# Minibinder design against bacterial large ribosomal subunit protein uL24

Target sequence: MKRLKIHKGDQVMVVSGKEAGKSGKVMRVEAAEGRVVVEHLNMLKKHTKPHPKKNPQGGVIEHEGPIDISNVMLMCPSCDHPTRVGYRFTEGGAKIRVCRRPGCGSDIDKA

Starting binder sequence: GFNLEAHISNYGYVPEKYRDRFVDGIAERIKESGEKEEALRRLKELAKDEEEQEFYRRLKERLQ

Predicted complex (target, then binder):
Amino acid sequence: MKRLKIHKGDQVMVVSGKEAGKSGKVMRVEAAEGRVVVEHLNMLKKHTKPHPKKNPQGGVIEHEGPIDISNVMLMCPSCDHPTRVGYRFTEGGAKIRVCRRPGCGSDIDKA
Amino acid sequence: GFNLEAHISNYGYVPEKYRDRFVDGIAERIKESGEKEEALRRLKELAKDEEEQEFYRRLKERLQ
């Protein structure tokens, strides 16, 4: 299982499709499928039966659906712009993500 | 408001291969909202540099 360039807690922007231009925080990563779930994006409707404790009246609820990782870009926490993810090694040998934007180059991960 | 500002400011960071799809997605939302004239007015005011003006022009083409 490879570590994906996008991690839980990252801010990302959608680059294609109906959600294009919207951004949000990654709630979880589905690494095997190459997909992410982003807070408040790709809202899907689910029709529910009435349930006495969880949803007494039933109806329609919304939840975040998965988005293919190829359709998102990381938002750099330092410059607040979408960026491609670069990498560098720390003095301790850890591989960390860096912003590849020419005017920024800040570390994304804390070593 | 801030959504349009974010879209135009981020366009220049979108790789060329996604730019058409990026604009298409935004155009579809504007068409569904029924507010294309207001969106175009605001984007015209917001567009400063060459890439932002390109975003405006491409979006206008799709909404006309």
């Amino acid at each position: 299982m490879k570590r994906l360039k996008i991690h839980k807690g990252d801010q990302v922007m959608v680059v294609s499709g109906k959600e294009a231009g919207k951004s949000g925080k990654v709630m979880r990563v589905e690494a095997a499928e190459g997909r992410v779930v982003v807070e408040h994006l790709n809202m899907l409707k689910k029709h529910t039966k009435p349930h006495p404790k969880k949803n007494p009246q039933g109806g329609v609820i919304e939840h975040e659906g998965p988005i293919d990782i190829s359709n998102v870009m990381l938002m750099c926490p330092s410059c607040d712009h979408p960026t491609r993810v670069g990498y560098r090694f720390t003095e301790g040998g850890a591989k960390i993500r860096v912003c590849r934007r020419p005017g920024c180059g800040s570390d994304i991960d804390k070593a | 408001g801030f959504n349009l500002e974010a879209h135009i400011s981020n366009y220049g960071y979108v790789p060329e291969k996604y730019r058409d799809r990026f604009v298409d997605g935004i155009a579809e939302r504007i068409k569904e909202s029924g507010e294309k004239e207001e969106a175009l007015r605001r984007l015209k005011e917001l567009a400063k540099d060459e890439e932002e003006q390109e975003f405006y022009r491409r979006l206008k083409e799709r909404l006309q």

All structures and binding outcomes here were predicted by computation, and none was measured.

## Y13->N

According to the structural model, Y13->N greatly decreased binding relative to the starting design. Y13, in the binder's first helix, had rested against the target's loop residues H81, P82 and R101. The variant could not be placed on the target with confidence. Asparagine is short and polar, so it probably could not replace the ring's broad packing surface.

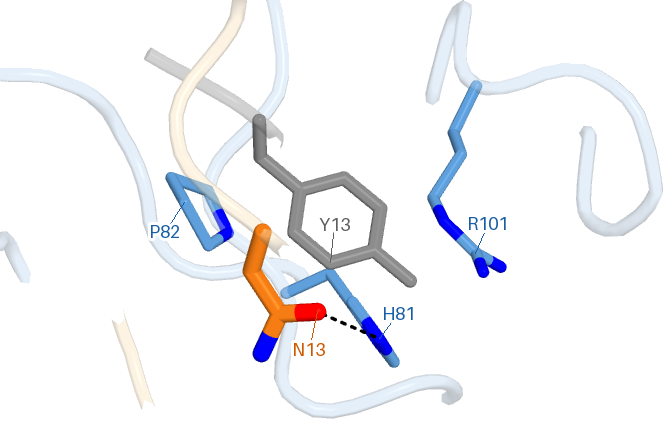
Y13->N beside target H81, P82 and R101, with the old side chain gray, the new one orange and target residues blue. These views use one predicted model apiece and draw its polar contacts as dashes; the text counts only contacts that most of the models share.

## Y13->D

Y13->D on the target: probable large impairment. Aspartate could in principle pair with the target's R101, but no reliable complex emerged. In the starting design, a negative charge apparently did not make up for the ring's contacts with target H81, P82 and R101.

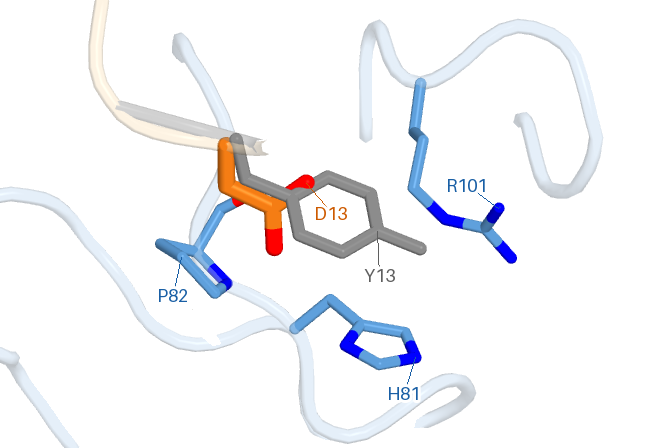
Y13->D near target H81, P82 and R101, with the variant laid onto the earlier design's pose.

## A6->R, Y13->D and R21->H

The predicted binding outcome for A6->R, Y13->D and R21->H together, compared with the starting design, was a large gain. In the first helix, A6 had made no lasting contact, whereas R6 formed a salt bridge with the target's D80. D13 gave up the tyrosine's packing on target H81, stayed against P82 and R101, and formed a salt bridge with R101. In the second helix, H21 lay against target S16 as R21 had. The binder's unchanged N10 also gained a hydrogen bond to target H81.

Two complementary charge pairs may have anchored the first helix. Since Y13->D had fared badly alone, one or both of its companions mattered, but their shares could not be separated. All three changes were carried forward.

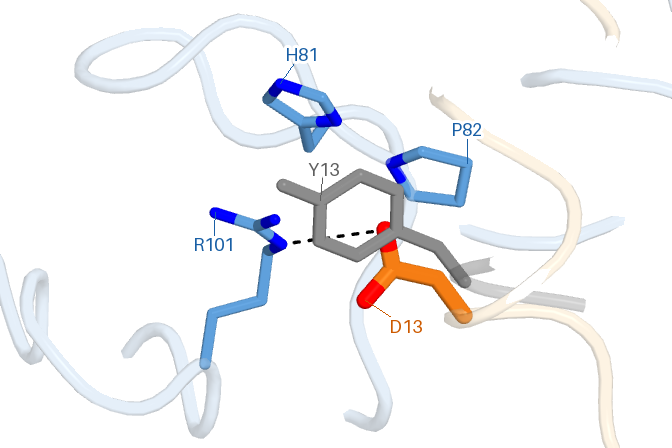
Y13->D with target H81, P82 and R101.

## R6->H, Y18->F and H21->Y

The model indicated that R6->H, Y18->F and H21->Y sharply decreased binding compared with the best design so far. The binding arrangement became uncertain. Histidine is shorter than arginine and mostly neutral, making it a poor partner for target D80. In the second helix, Y18 had packed on target V15 and hydrogen-bonded to the backbone of S70, a bond phenylalanine cannot make. Y21 put a larger ring at the position facing target S16. Any of these could have contributed.

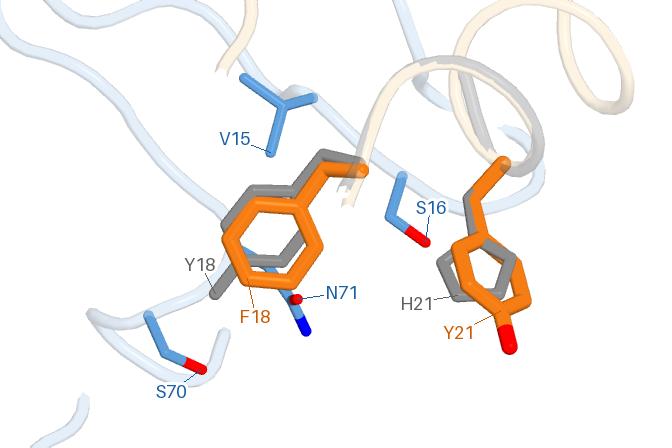
H21->Y and Y18->F near target V15, S16, S70 and N71, with the variant laid onto the earlier design's pose.

## F22->E

F22->E on the target: a large predicted impairment. F22, in the second helix, had covered target M13, V15, A20 and G21 and shared a backbone hydrogen bond with V15. The model found no convincing placement for the variant. This patch is largely nonpolar, so glutamate probably lost the ring's packing while bringing a charge that would be costly to bury.

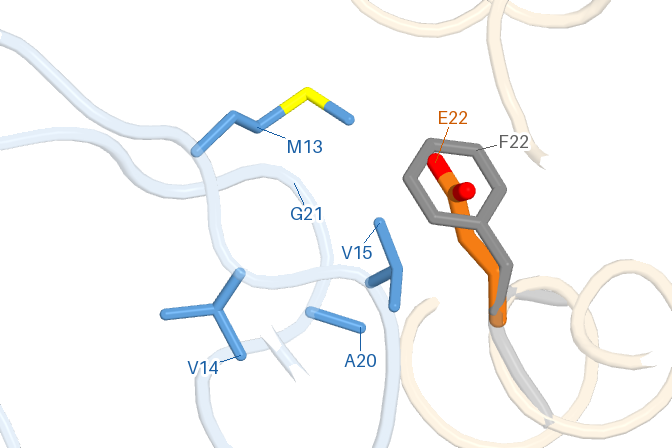
F22->E near target M13, V14, V15, A20 and G21, with the variant laid onto the earlier design's pose.

## R29->E

Against the best design so far, the computed binding outcome for R29->E was a large loss. R29, further along the second helix, had hydrogen-bonded to the backbone of target K18 and A20 and packed against K22 despite their like charges. Glutamate might seem a better neighbor for lysine, yet it gave no dependable complex. It cannot donate hydrogen bonds to backbone carbonyls, which suggests that those bonds outweighed the repulsion.

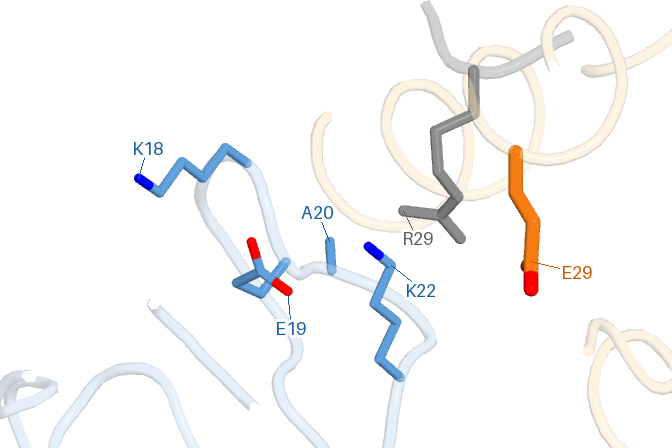
R29->E with target K18, E19, A20 and K22.

## H7->M, D13->K and Y18->D

According to the model, H7->M, D13->K and Y18->D greatly decreased binding, and the binder's position was left unresolved. Methionine replaced the first-helix histidine that lay on target G21. Lysine put a positive charge where D13 had paired with target R101, and aspartate removed the ring that reached target V15 and S70. Repulsion from R101 was a plausible cause, though this variant did not isolate it.

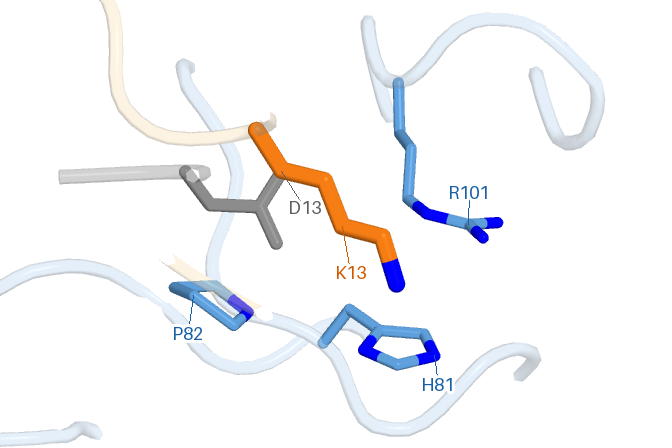
D13->K with target H81, P82 and R101.

## F22->I

F22->I on the target: probable severe impairment. Isoleucine kept the position hydrophobic, but the complex could no longer be modelled reliably. Its smaller, branched side chain probably could not span target M13, V15, A20 and G21 as the flat ring had. Together with F22->E, this suggested that the patch needed the right shape as well as nonpolar character.

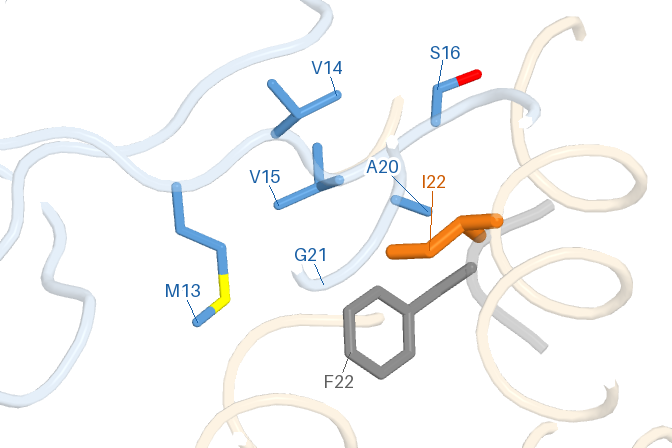
F22->I with target M13, V14, V15, S16, A20 and G21.

## N10->Y, R19->Y and R57->E

The binding outcome expected for N10->Y, R19->Y and R57->E was a large loss against the best design so far, with no clear docking position. N10 had sat against target M13 and P82 and hydrogen-bonded to H81, and tyrosine may have been too bulky there. The binder's R19, in the second helix, and R57, in the fourth, had no consistent target contacts, although changing them could have affected its fold or overall charge.

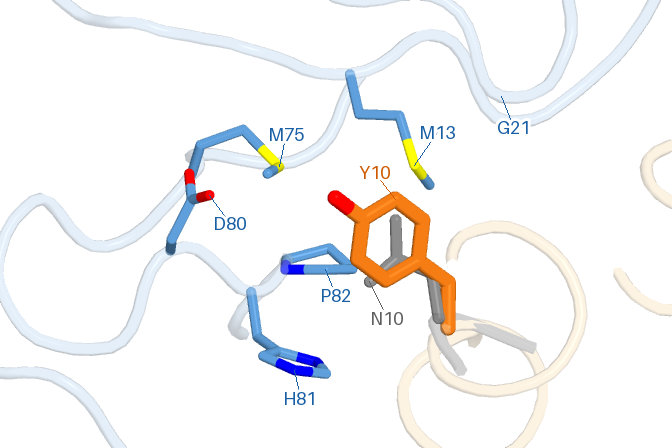
N10->Y with target M13, G21, M75, D80, H81 and P82.

## H7->N, N10->A and R29->K

In the model, H7->N, N10->A and R29->K decreased binding by a wide margin. N7 still lay on target G21. A10 kept the packing on target M13 and P82 but could not hydrogen-bond to H81. K29 remained against target K22, retaining the like charge while losing arginine's bonds to the K18 and A20 backbone.

Elsewhere, the binder's F22 lost its backbone bond with target V15 and its packing on A20. Binder G1 gained hydrogen bonds to target S23, and R6 gained contact with target M13, but these evidently did not compensate.

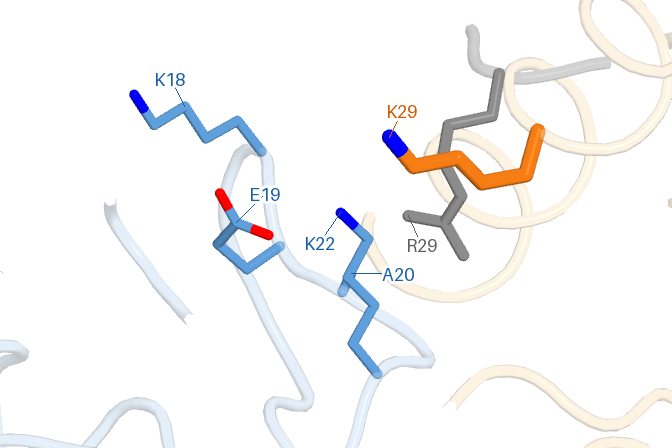
R29->K with target K18, E19, A20 and K22.

## Y18->D

Y18->D on the target: probable improvement. D18 still touched target V15 but lost the tyrosine's hydrogen bond to the S70 backbone, and the binder's N10 lost its bond to target H81. The contacts therefore did not explain the gain, although an added negative charge may suit a target rich in lysine and arginine. Y18->D had been part of an unfavorable triple change, which showed how companions can hide a useful substitution. It was carried forward.

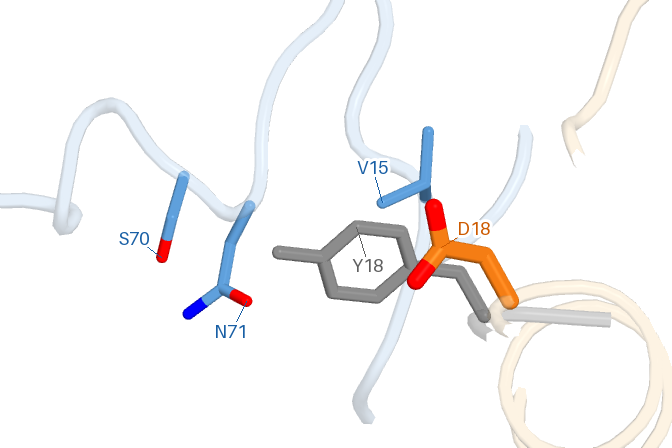
Y18->D with target V15, S70 and N71.

## F2->E

Compared with the best design so far, the modelled binding outcome for F2->E was a gain. Neither residue, in the loop at the binder's N terminus, made lasting contact with the target, and the binder's I26 lost its packing on target A20. No new contact accounted for the result. Removing a hydrophobic group or adding negative charge may have helped indirectly. This change was also kept.

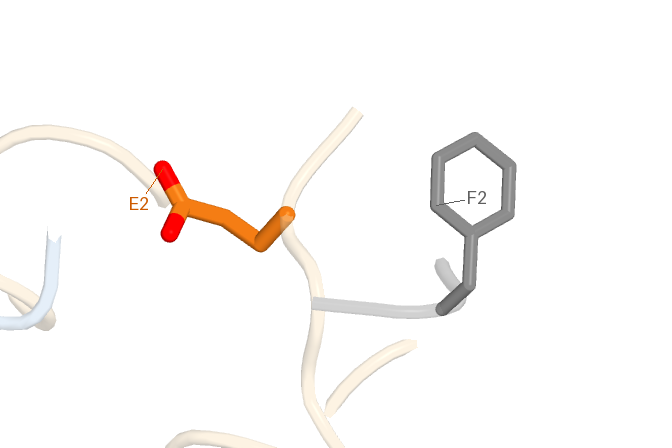
F2->E with the old binder laid onto the new pose and no target residue close enough to draw.

## I26->T

According to the structural model, I26->T strongly decreased binding. I26, in the second helix, had only grazed target A20, yet the variant had no trustworthy bound arrangement. So faint a contact hardly explained the loss. Threonine is smaller and more polar, and may have disturbed the helix that holds the binder's F22 and R29.

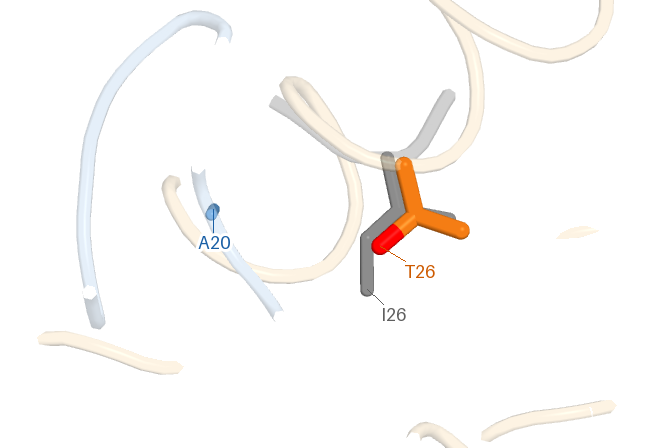
I26->T with target A20.

## H7->S, D18->F and H21->M

H7->S, D18->F and H21->M on the target: probable large impairment. The model could not settle on a complex. Serine offered less surface to target G21, phenylalanine replaced the acid beside target V15 with a nonpolar ring, and methionine replaced the polar ring against target S16. Their separate effects remained unknown.

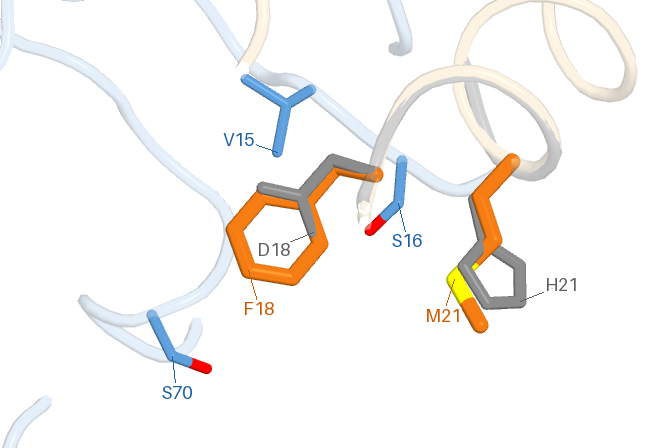
H21->M and D18->F near target V15, S16 and S70, with the variant laid onto the earlier design's pose.

## H7->P, F22->Y and R29->K

The predicted binding outcome for H7->P, F22->Y and R29->K, relative to the best design so far, was a large loss. P7 scarcely reached target G21, and proline also tends to disrupt helices. Y22 still covered target M13, V15, A20 and G21 but lacked the backbone bond with V15. K29 lost the bonds to the target's K18 and A20 backbone and the packing on K22, while staying near that like charge. Binder I26 regained its packing on target A20, apparently too little to offset these losses.

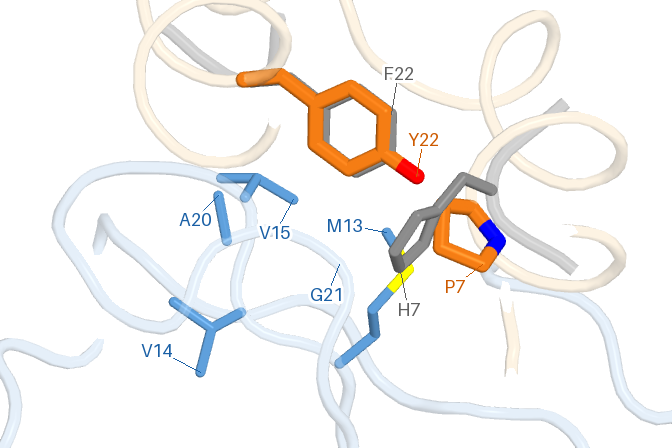
F22->Y and H7->P with target M13, V14, V15, A20 and G21.

## D13->L

The model suggested that D13->L left binding essentially unaffected. By this stage D13 packed on target P82 and R101, formed a salt bridge with R101 and hydrogen-bonded to H81. Leucine gave up both polar interactions but packed against all three residues, so nonpolar contact appeared able to stand in for them. D13 was retained.

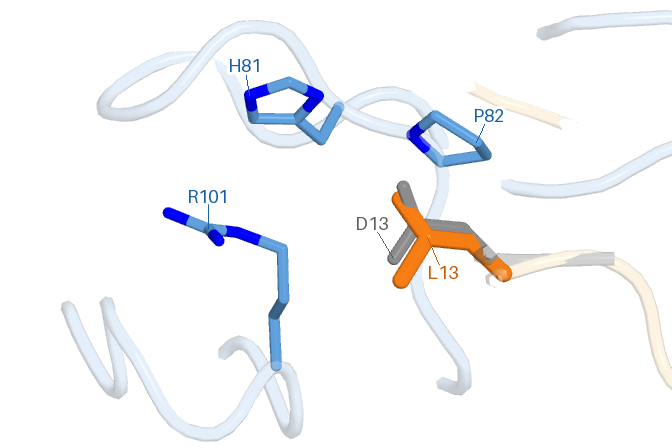
D13->L with target H81, P82 and R101.

## Final design

The best design overall carried F2->E, A6->R, Y13->D, Y18->D and R21->H. Its interface was modelled with confidence, and its predicted binding was far better than that of the starting design.

Final binder sequence: GENLERHISNYGDVPEKDRDHFVDGIAERIKESGEKEEALRRLKELAKDEEEQEFYRRLKERLQ

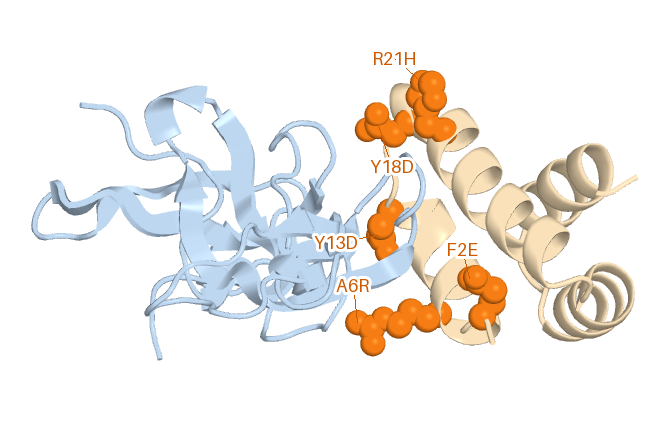
The whole final complex, with the target pale blue, the binder pale orange and side chains that differ from the start as orange spheres.

## What the predictions favor against uL24

On the binder's second helix, the predictions favored phenylalanine at position 22, covering target M13, V15, A20 and G21, and arginine at 29, bonding to the backbone of target K18 and A20. Glutamate at either position, isoleucine at 22 and threonine at 26 each fared much worse alone. Lysine at 29 lost the backbone bonds in both combinations that included it.

On the first helix, they favored R6 facing target D80 and D13 facing target R101, a pair introduced together with H21 against target S16. In the final design leucine served about equally well at 13, whereas asparagine or aspartate alone was a poor replacement for the starting tyrosine. Binder H7 on target G21 and N10 on target M13 and P82 were replaced only in unfavorable combinations, so keeping them is the cautious choice. Binder P15, on target M73, was never varied.

Acidic residues were favored over the original aromatics at binder positions 2 and 18, for reasons the contacts did not reveal. That preference did not extend to positions 22 and 29, where the predictions argued for preserving the nonpolar ring and the hydrogen-bond donor.